The binder covers a short stretch of β-strand and the neighbouring loops on a bacterial SbsA Ig-like domain-containing protein, a surface that mixes charged, polar and aromatic side chains. The binder is a nanobody of 119 residues. All structures and all gains or losses in binding are computed, and none has been checked by experiment.

Target: MKKTHAITLAASLGVALAYGAGNEITVGNMPPSVVKTVPACGDTEVDPDLKEITVTFSKDMMTEKMWSVCQISSEHYPKRRKDLFYRDGRTFVFPVILKPGKTYVMWFNRAQYNSFRDTGNRPAVPYQLVFKTKDK

Starting nanobody: QVKLQESGGGLVQPGESLTLSCAVSVRITDDDDVGWYRQAPGKQREMVASIYSGGRIKYLDSVKGRFTVSRDNTKNTVKLQMNSLKPEDTAIYYCNALLLRFGNLHSYWGQGTQVTVSS

Modelled complex:
């Protein structure tokens, strides 16, 4: 019985547990990655009236207050409009107020700030979102 | 290094009260979100009470009227007064703070304190 897969690497290793055949790499035991953002990374024609930025991960995430969103500078970081939340188990929402003609840069996780995590507490691979709003 | 340290958990009888306290190792301000979450065995962690930027407070429906969250920014503490405790409130209670420090908006968690309400 390979019962430890979701609990793989348990501290109860003192039992000669057969954690499957040599801790096989699976989708479930690898870190989540960002698979989609709105706006898309590199988009230079973003509507400045956009009300939220969304980030979709490859796996189910820990959703309750589990995030790290980092700036490169305050000038390029969007103003938060409302509370941050997950729309569903994989899509994080950052409500924003954007200005026209501006470039924005956000990191979702970094090495030392990594609270975007899947349900197994694995930190997501860091992701940099860069986009620019249209002039008005 | 930001640290959150909970205290005040324990074993109580139904109908009794407990006060949980969370010491935050850095200054907290009204722009920071703070709160209390809980996790019972076999269940997902759930929000119990949160104070959001600007002072807006939310409670889990099942604890409204029984629990009160508060913060003291001069003492860097967050408290949860839990009255009329029920067996269903048995869980590990975690302090949470969403802090912006040097451009890093990051969610910090304590290690938790056990609250057990026996029958």
């Amino acid at each position: 019985m390979k019962k430890t897969h979701a609990i793989t690497l348990a501290a109860s290793l003192g039992v000669a547990l057969a954690y499957g055949a040599g801790n096989e790499i699976t989708v479930g035991n690898m870190p989540p990655s960002v698979v989609k953002t709105v706006p898309a990374c590199g988009d230079t024609e973003v509507d400045p009236d956009l009300k939220e930025i969304t980030v979709t991960f490859s796996k189910d995430m820990m959703t309750e207050k589990m995030w790290s969103v980092c700036q490169i500078s305050s000038e390029h970081y969007p103003k938060r409009r409302k509370d941050l939340f997950y729309r569903d188990g994989r899509t994080f929402v950052f409500p924003v107020i954007l200005k026209p003609g501006k470039t924005y840069v956000m990191w979702f996780n970094r090495a030392q700030y990594n609270s975007f995590r899947d349900t197994g507490n694995r930190p997501a691979v860091p992701y940099q979102l860069v986009f620019k709003t249209k002039d008005k | 290094q930001v640290k959150l340290q909970e205290s005040g958990g324990g074993l109580v009888q139904p109908g009794e009260s407990l006060t949980l306290s969370c010491a935050v190792s850095v200054r907290i301000t009204d722009d920071d979100d703070v709160g209390w979450y809980r996790q019972a065995p076999g269940k997902q962690r759930e929000m119990v009470a949160s104070i959001y930027s600007g002072g807006r407070i939310k409670y889990l429906d099942s604890v409204k009227g029984r629990f009160t969250v508060s913060r003291d920014n001069t003492k860097n503490t967050v408290k949860l007064q839990m009255n009329s405790l029920k067996p269903e409130d048995t869980a590990i209670y975690y302090c949470n703070a969403l802090l912006l420090r040097f451009g890093n908006l990051h969610s910090y968690w304590g290690q938790g304190t056990q609250v057990t309400v026996s029958s």

Numbering runs sequentially along each chain, without an antibody scheme. The nanobody's CDR3 lies along the target strand W67–C70, pairing backbone to backbone and reaching target Q71 and Y113. CDR1 and CDR2 meet the target's charged K65, R80 and D83, while framework Y37 and W109 rest against its E64–M66 loop. Every substitution is in the nanobody. Each mutant is compared with the baseline, the best design so far, initially the starting sequence.

Is binding gained or reduced with Y52L/L105D/Y108R?

Prediction: Greatly reduced. In the baseline, Y52 in CDR2 rests on target D83. In CDR3, L105 pairs its backbone with target V69, and Y108 grazes target Y113. The mutant has no reliable bound structure. Aspartate is a poor strand former and could disturb the pairing, but the three substitutions cannot be separated.

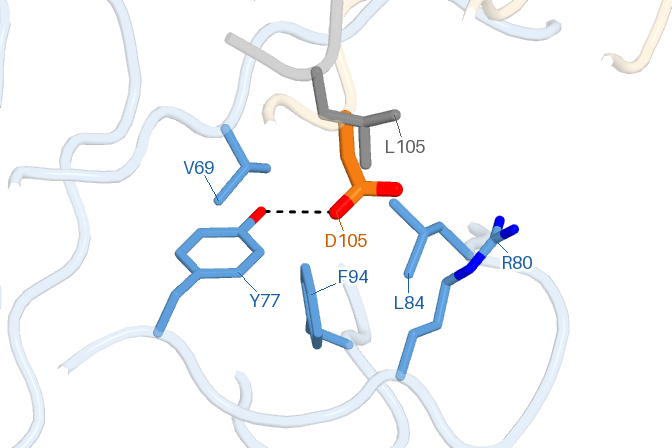
L105D near target V69, R80 and L84, with the old side chain gray, the new one orange and target residues blue. These views use one predicted model apiece and draw its polar contacts as dashes; the text counts only contacts that most of the models share.

Is binding preserved, improved or reduced following D33F/N104D/S107G?

Prediction: Sharply reduced. D33 in CDR1 forms salt bridges with target K65 and R80, which phenylalanine cannot make. In CDR3, N104 lies against target C70 and Y113, and S107 hydrogen-bonds to the backbone of target K65 and W67. Glycine removes its hydroxyl and may loosen the strand. The mutant cannot be placed with confidence, so these explanations remain inferences.

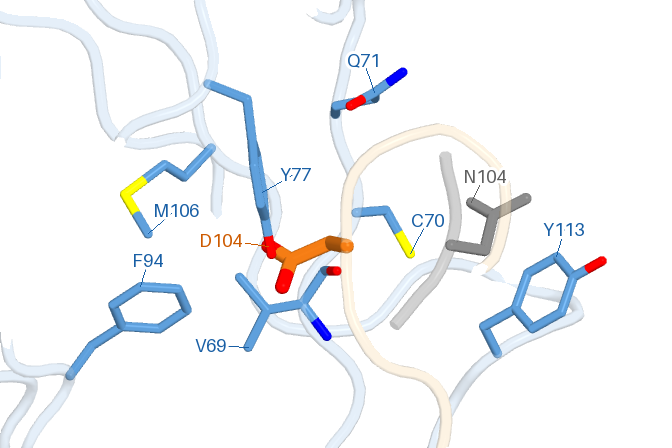
N104D near target C70, Q71 and Y113, with the mutant laid onto the baseline's pose.

Does D33G/Y52R/N104D bind the target better or less well than the baseline?

Prediction: Far less well. Again no dependable pose emerges. Glycine removes the acid facing target K65 and R80, and arginine replaces the ring on target D83. Like the previous mutant, this one both loses the charge at 33 and adds one at 104, so either could be a shared cause.

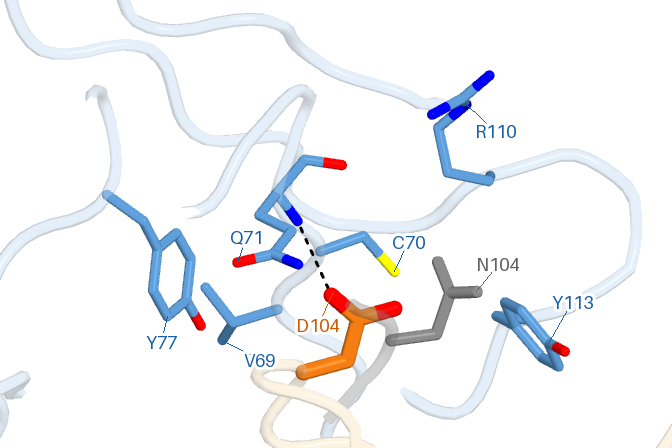
N104D among target V69, C70, Q71 and Y113.

Does D33E/S53R/H106N raise, lower or preserve binding?

Prediction: It raises binding substantially, and this mutant becomes the baseline. E33 keeps both salt bridges on a longer side chain. In CDR2, S53 only brushed target R80, whereas R53 packs against it despite their like charges. In CDR3, N106 keeps histidine's hydrogen bond to target S68 and its contact with Y113, and trades packing on S68 for a hydrogen bond to target S115. A small amide plausibly suits these serines.

Elsewhere, nanobody Y52 gains contact with target K65 and L98 with target W67, while W109 loses its hydrogen bond to the K65 backbone. The credit belongs to the three substitutions together.

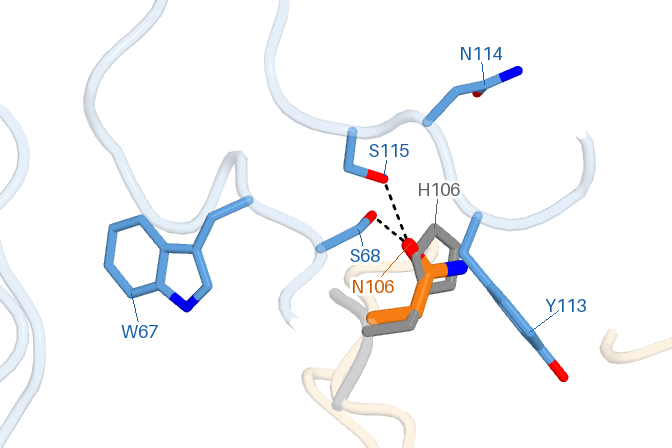
H106N beside target S68, Y113 and S115.

If we introduce G103H, should we expect the binder to improve?

Prediction: No, expect a decline. G103 in CDR3 pairs its backbone with target Q71. Histidine keeps that bond and adds packing and another hydrogen bond to Q71, so the contacts do not explain the loss. The loop may need a backbone shape that glycine adopts more easily.

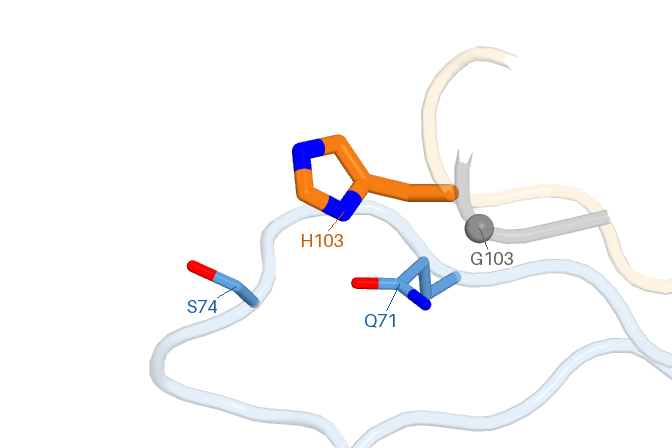
G103H next to target Q71 and S74.

Is binding gained or reduced with S50N/N104S/S107T?

Prediction: Strongly reduced. Position 50 in CDR2 hardly reaches target K65 with either side chain. S104 still meets target C70 but loses Y113, and nanobody Y52 comes away from K65. T107 keeps serine's hydrogen bonds and adds contacts with target K65 and W67. The lost packing may outweigh these additions, though no substitution is isolated.

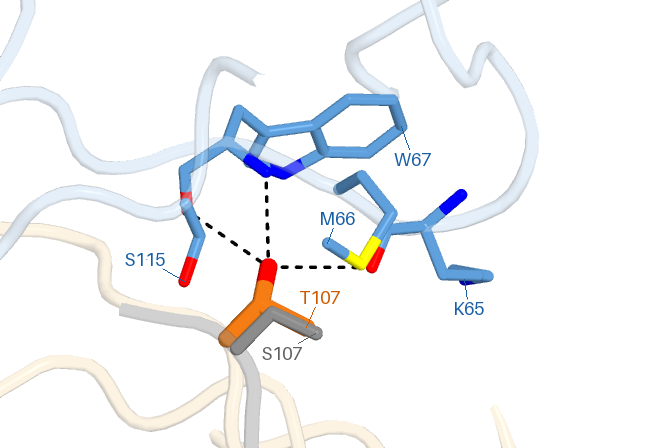
S107T beside target K65, M66, W67 and S115.

Is binding preserved, improved or reduced following S107H?

Prediction: Greatly reduced. Baseline S107 hydrogen-bonds to the backbone of target K65 and, through its own backbone, to target W67 and S115. Histidine alone is enough to leave no trustworthy pose. A ring probably cannot fit where a small hydroxyl sits so close to the target's main chain.

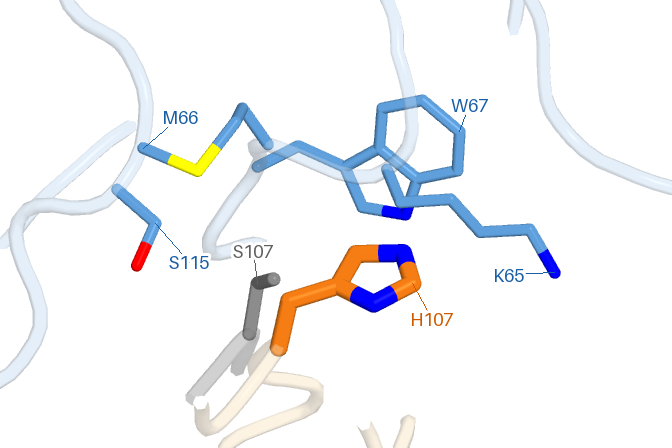
S107H with target K65, M66, W67 and S115.

Does L105V bind the target better or less well than the baseline?

Prediction: Much less well. Valine keeps the backbone bond to target V69, but its neighbours change. Nanobody G103 loses its pairing with target Q71, while N104 leaves target Y113 and bonds to the Q71 backbone instead. Although valine generally favors strands, leucine's longer side chain seems to hold this loop in position better.

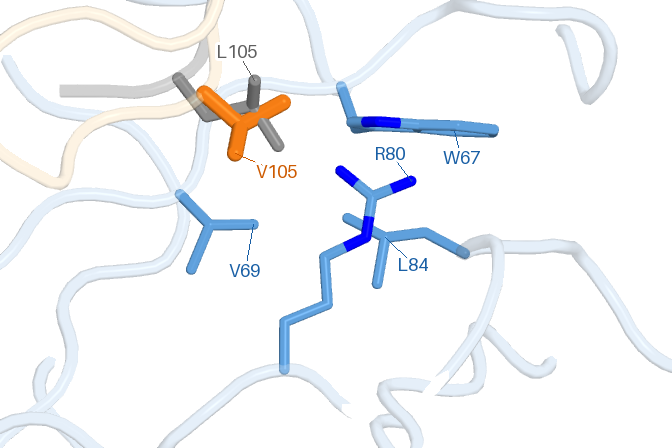
L105V near target W67, V69, R80 and L84.

Does R56H raise, lower or preserve binding?

Prediction: It raises binding, and H56 joins the baseline. This CDR2 position exchanges a salt bridge with target D83 for a hydrogen bond to the same residue. That exchange alone does not explain the gain. Histidine may cost less flexibility on binding, or relieve the crowding of positive charge around nanobody R53 and target R80.

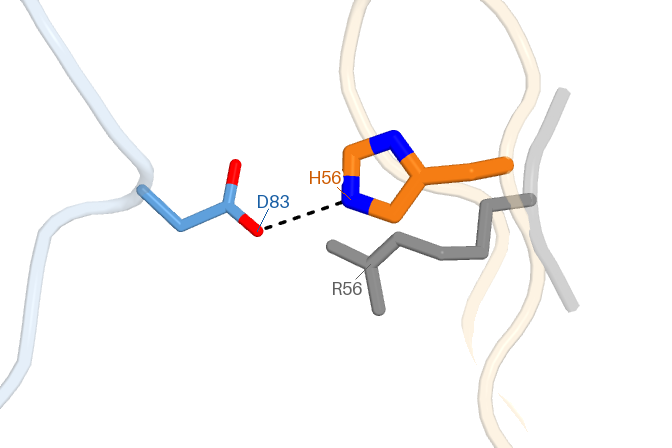
R56H facing target D83.

If we introduce N96W/G103T/N104L, should we expect the binder to improve?

Prediction: No, expect a steep decline. These CDR3 positions meet target K65, Q71 and the C70/Y113 pair, respectively. The mutant has no convincing bound arrangement. Tryptophan could crowd K65, and threonine could restrict the loop at 103, but neither can be singled out.

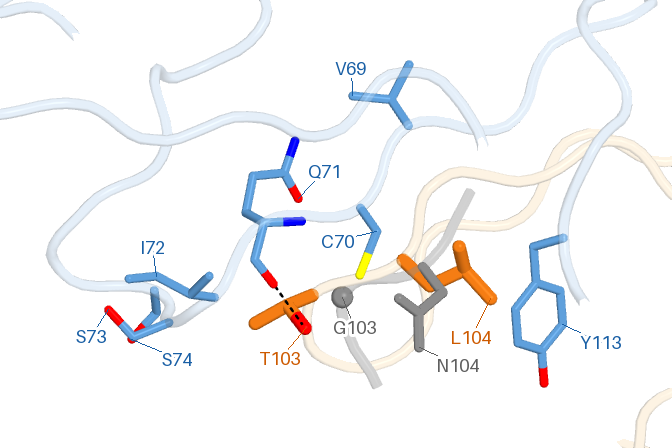
G103T and N104L near target C70, Q71 and Y113.

Is binding gained or reduced with L98D?

Prediction: Reduced. L98 in CDR3 packs against target W67. Aspartate replaces this with a hydrogen bond to W67 and a salt bridge to target K65, and nanobody L105 and S107 also gain contacts with W67. The likely lesson is that new polar bonds do not repay the cost of stripping water from a charge and giving up leucine's hydrophobic contact.

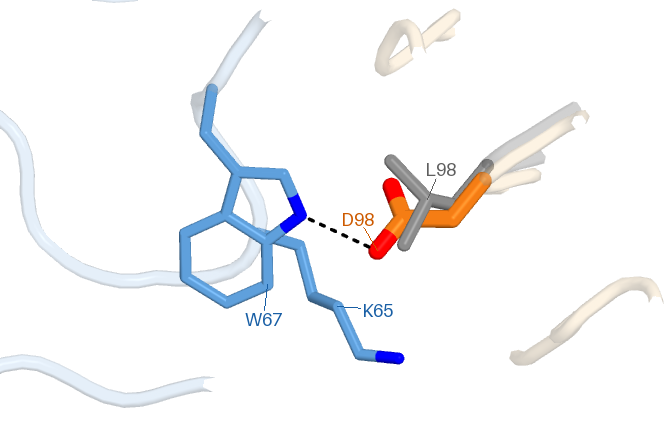
L98D beside target K65 and W67.

Is binding preserved, improved or reduced following S50T/Y52M/G103R?

Prediction: Sharply reduced. S50 makes only glancing contact with target K65, but Y52 lies against both K65 and D83. Methionine removes that flat ring, while arginine adds bulk at the glycine paired with target Q71. With no reliable pose, the loss cannot be apportioned.

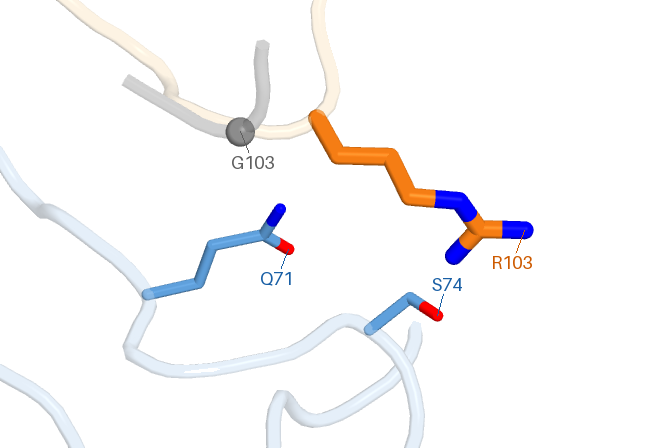
G103R next to target Q71 and S74.

Does S50F/G103Y/Y108F bind the target better or less well than the baseline?

Prediction: Far less well. Rings replace the small residues near target K65 and Q71, and position 108, at the edge of target Y113, loses its hydroxyl. The mutant finds no settled position on the target. This fits a preference for glycine at 103, although crowding at 50 could also contribute.

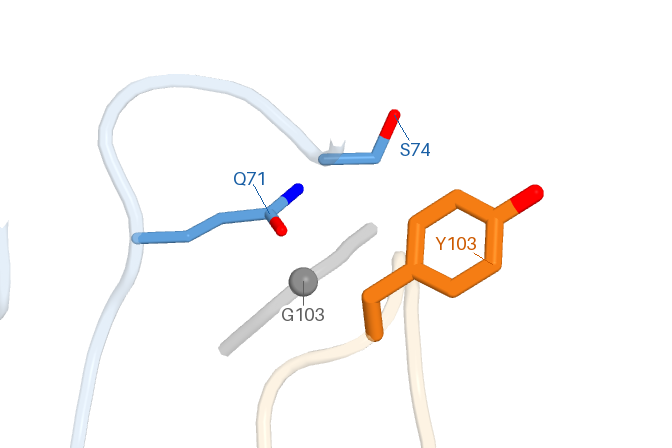
G103Y next to target Q71 and S74.

Does E33D/R53S/L98D raise, lower or preserve binding?

Prediction: It lowers binding greatly. D33 still bridges target K65 and R80, but S53 gives up the packing on R80, and nanobody Y52 loses K65. D98 again bonds to target K65 and W67. The drop exceeds that of L98D alone, suggesting that E33, R53 or both contribute to the baseline's advantage.

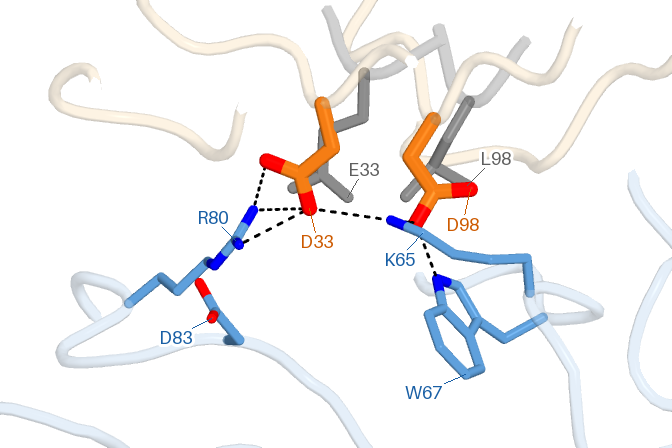
E33D and L98D with target K65, W67, R80 and D83.

If we introduce R53L/N96G/F102K, should we expect the binder to improve?

Prediction: No, expect a decline. L53 removes the like-charge pairing and packs on target R80 and K82. However, G96 keeps little of asparagine's contact with target K65, and nanobody Y52 loses K65 too, though L98 now touches it. In CDR3, K102 loses phenylalanine's faint contact with target Q71. Poorer packing around K65 is a possible cause, so leucine at 53 remains unresolved.

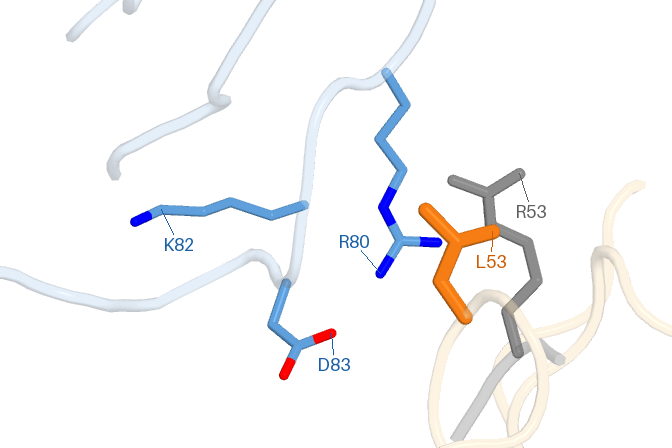
R53L near target R80, K82 and D83.

The best design overall carries D33E/S53R/R56H/H106N. It is predicted to bind far better than the starting nanobody, with a confidently modelled interface.

Final nanobody: QVKLQESGGGLVQPGESLTLSCAVSVRITDDDEVGWYRQAPGKQREMVASIYRGGHIKYLDSVKGRFTVSRDNTKNTVKLQMNSLKPEDTAIYYCNALLLRFGNLNSYWGQGTQVTVSS

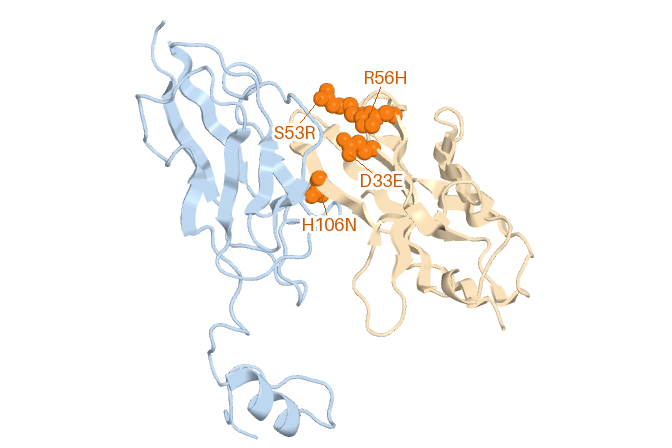
The final complex, with the target pale blue, the nanobody pale orange and the side chains that differ from the start as orange spheres.

For this target, the predictions favor a CDR3 that keeps its backbone paired with target V69 and Q71. That means glycine at nanobody 103, leucine at 105 and a small serine at 107 against the target's K65 backbone. They also favor leucine at 98 on target W67. Asparagine at 104, against target C70 and Y113, and at 106, bonded to target S68 and S115, is supported only by combined substitutions.

At the charged patch, the favored design has glutamate at 33 between target K65 and R80, a long side chain at 53 along R80, and histidine at 56 on D83. Nanobody Y37, Y52 and N96 pack around target K65, and W109 covers M66. The predictions argue against bulk at 103 or 107, shortening L105, an acid at 98 and, less directly, removing the acid at 33. Extra polar contacts alone are not a reason to expect tighter binding.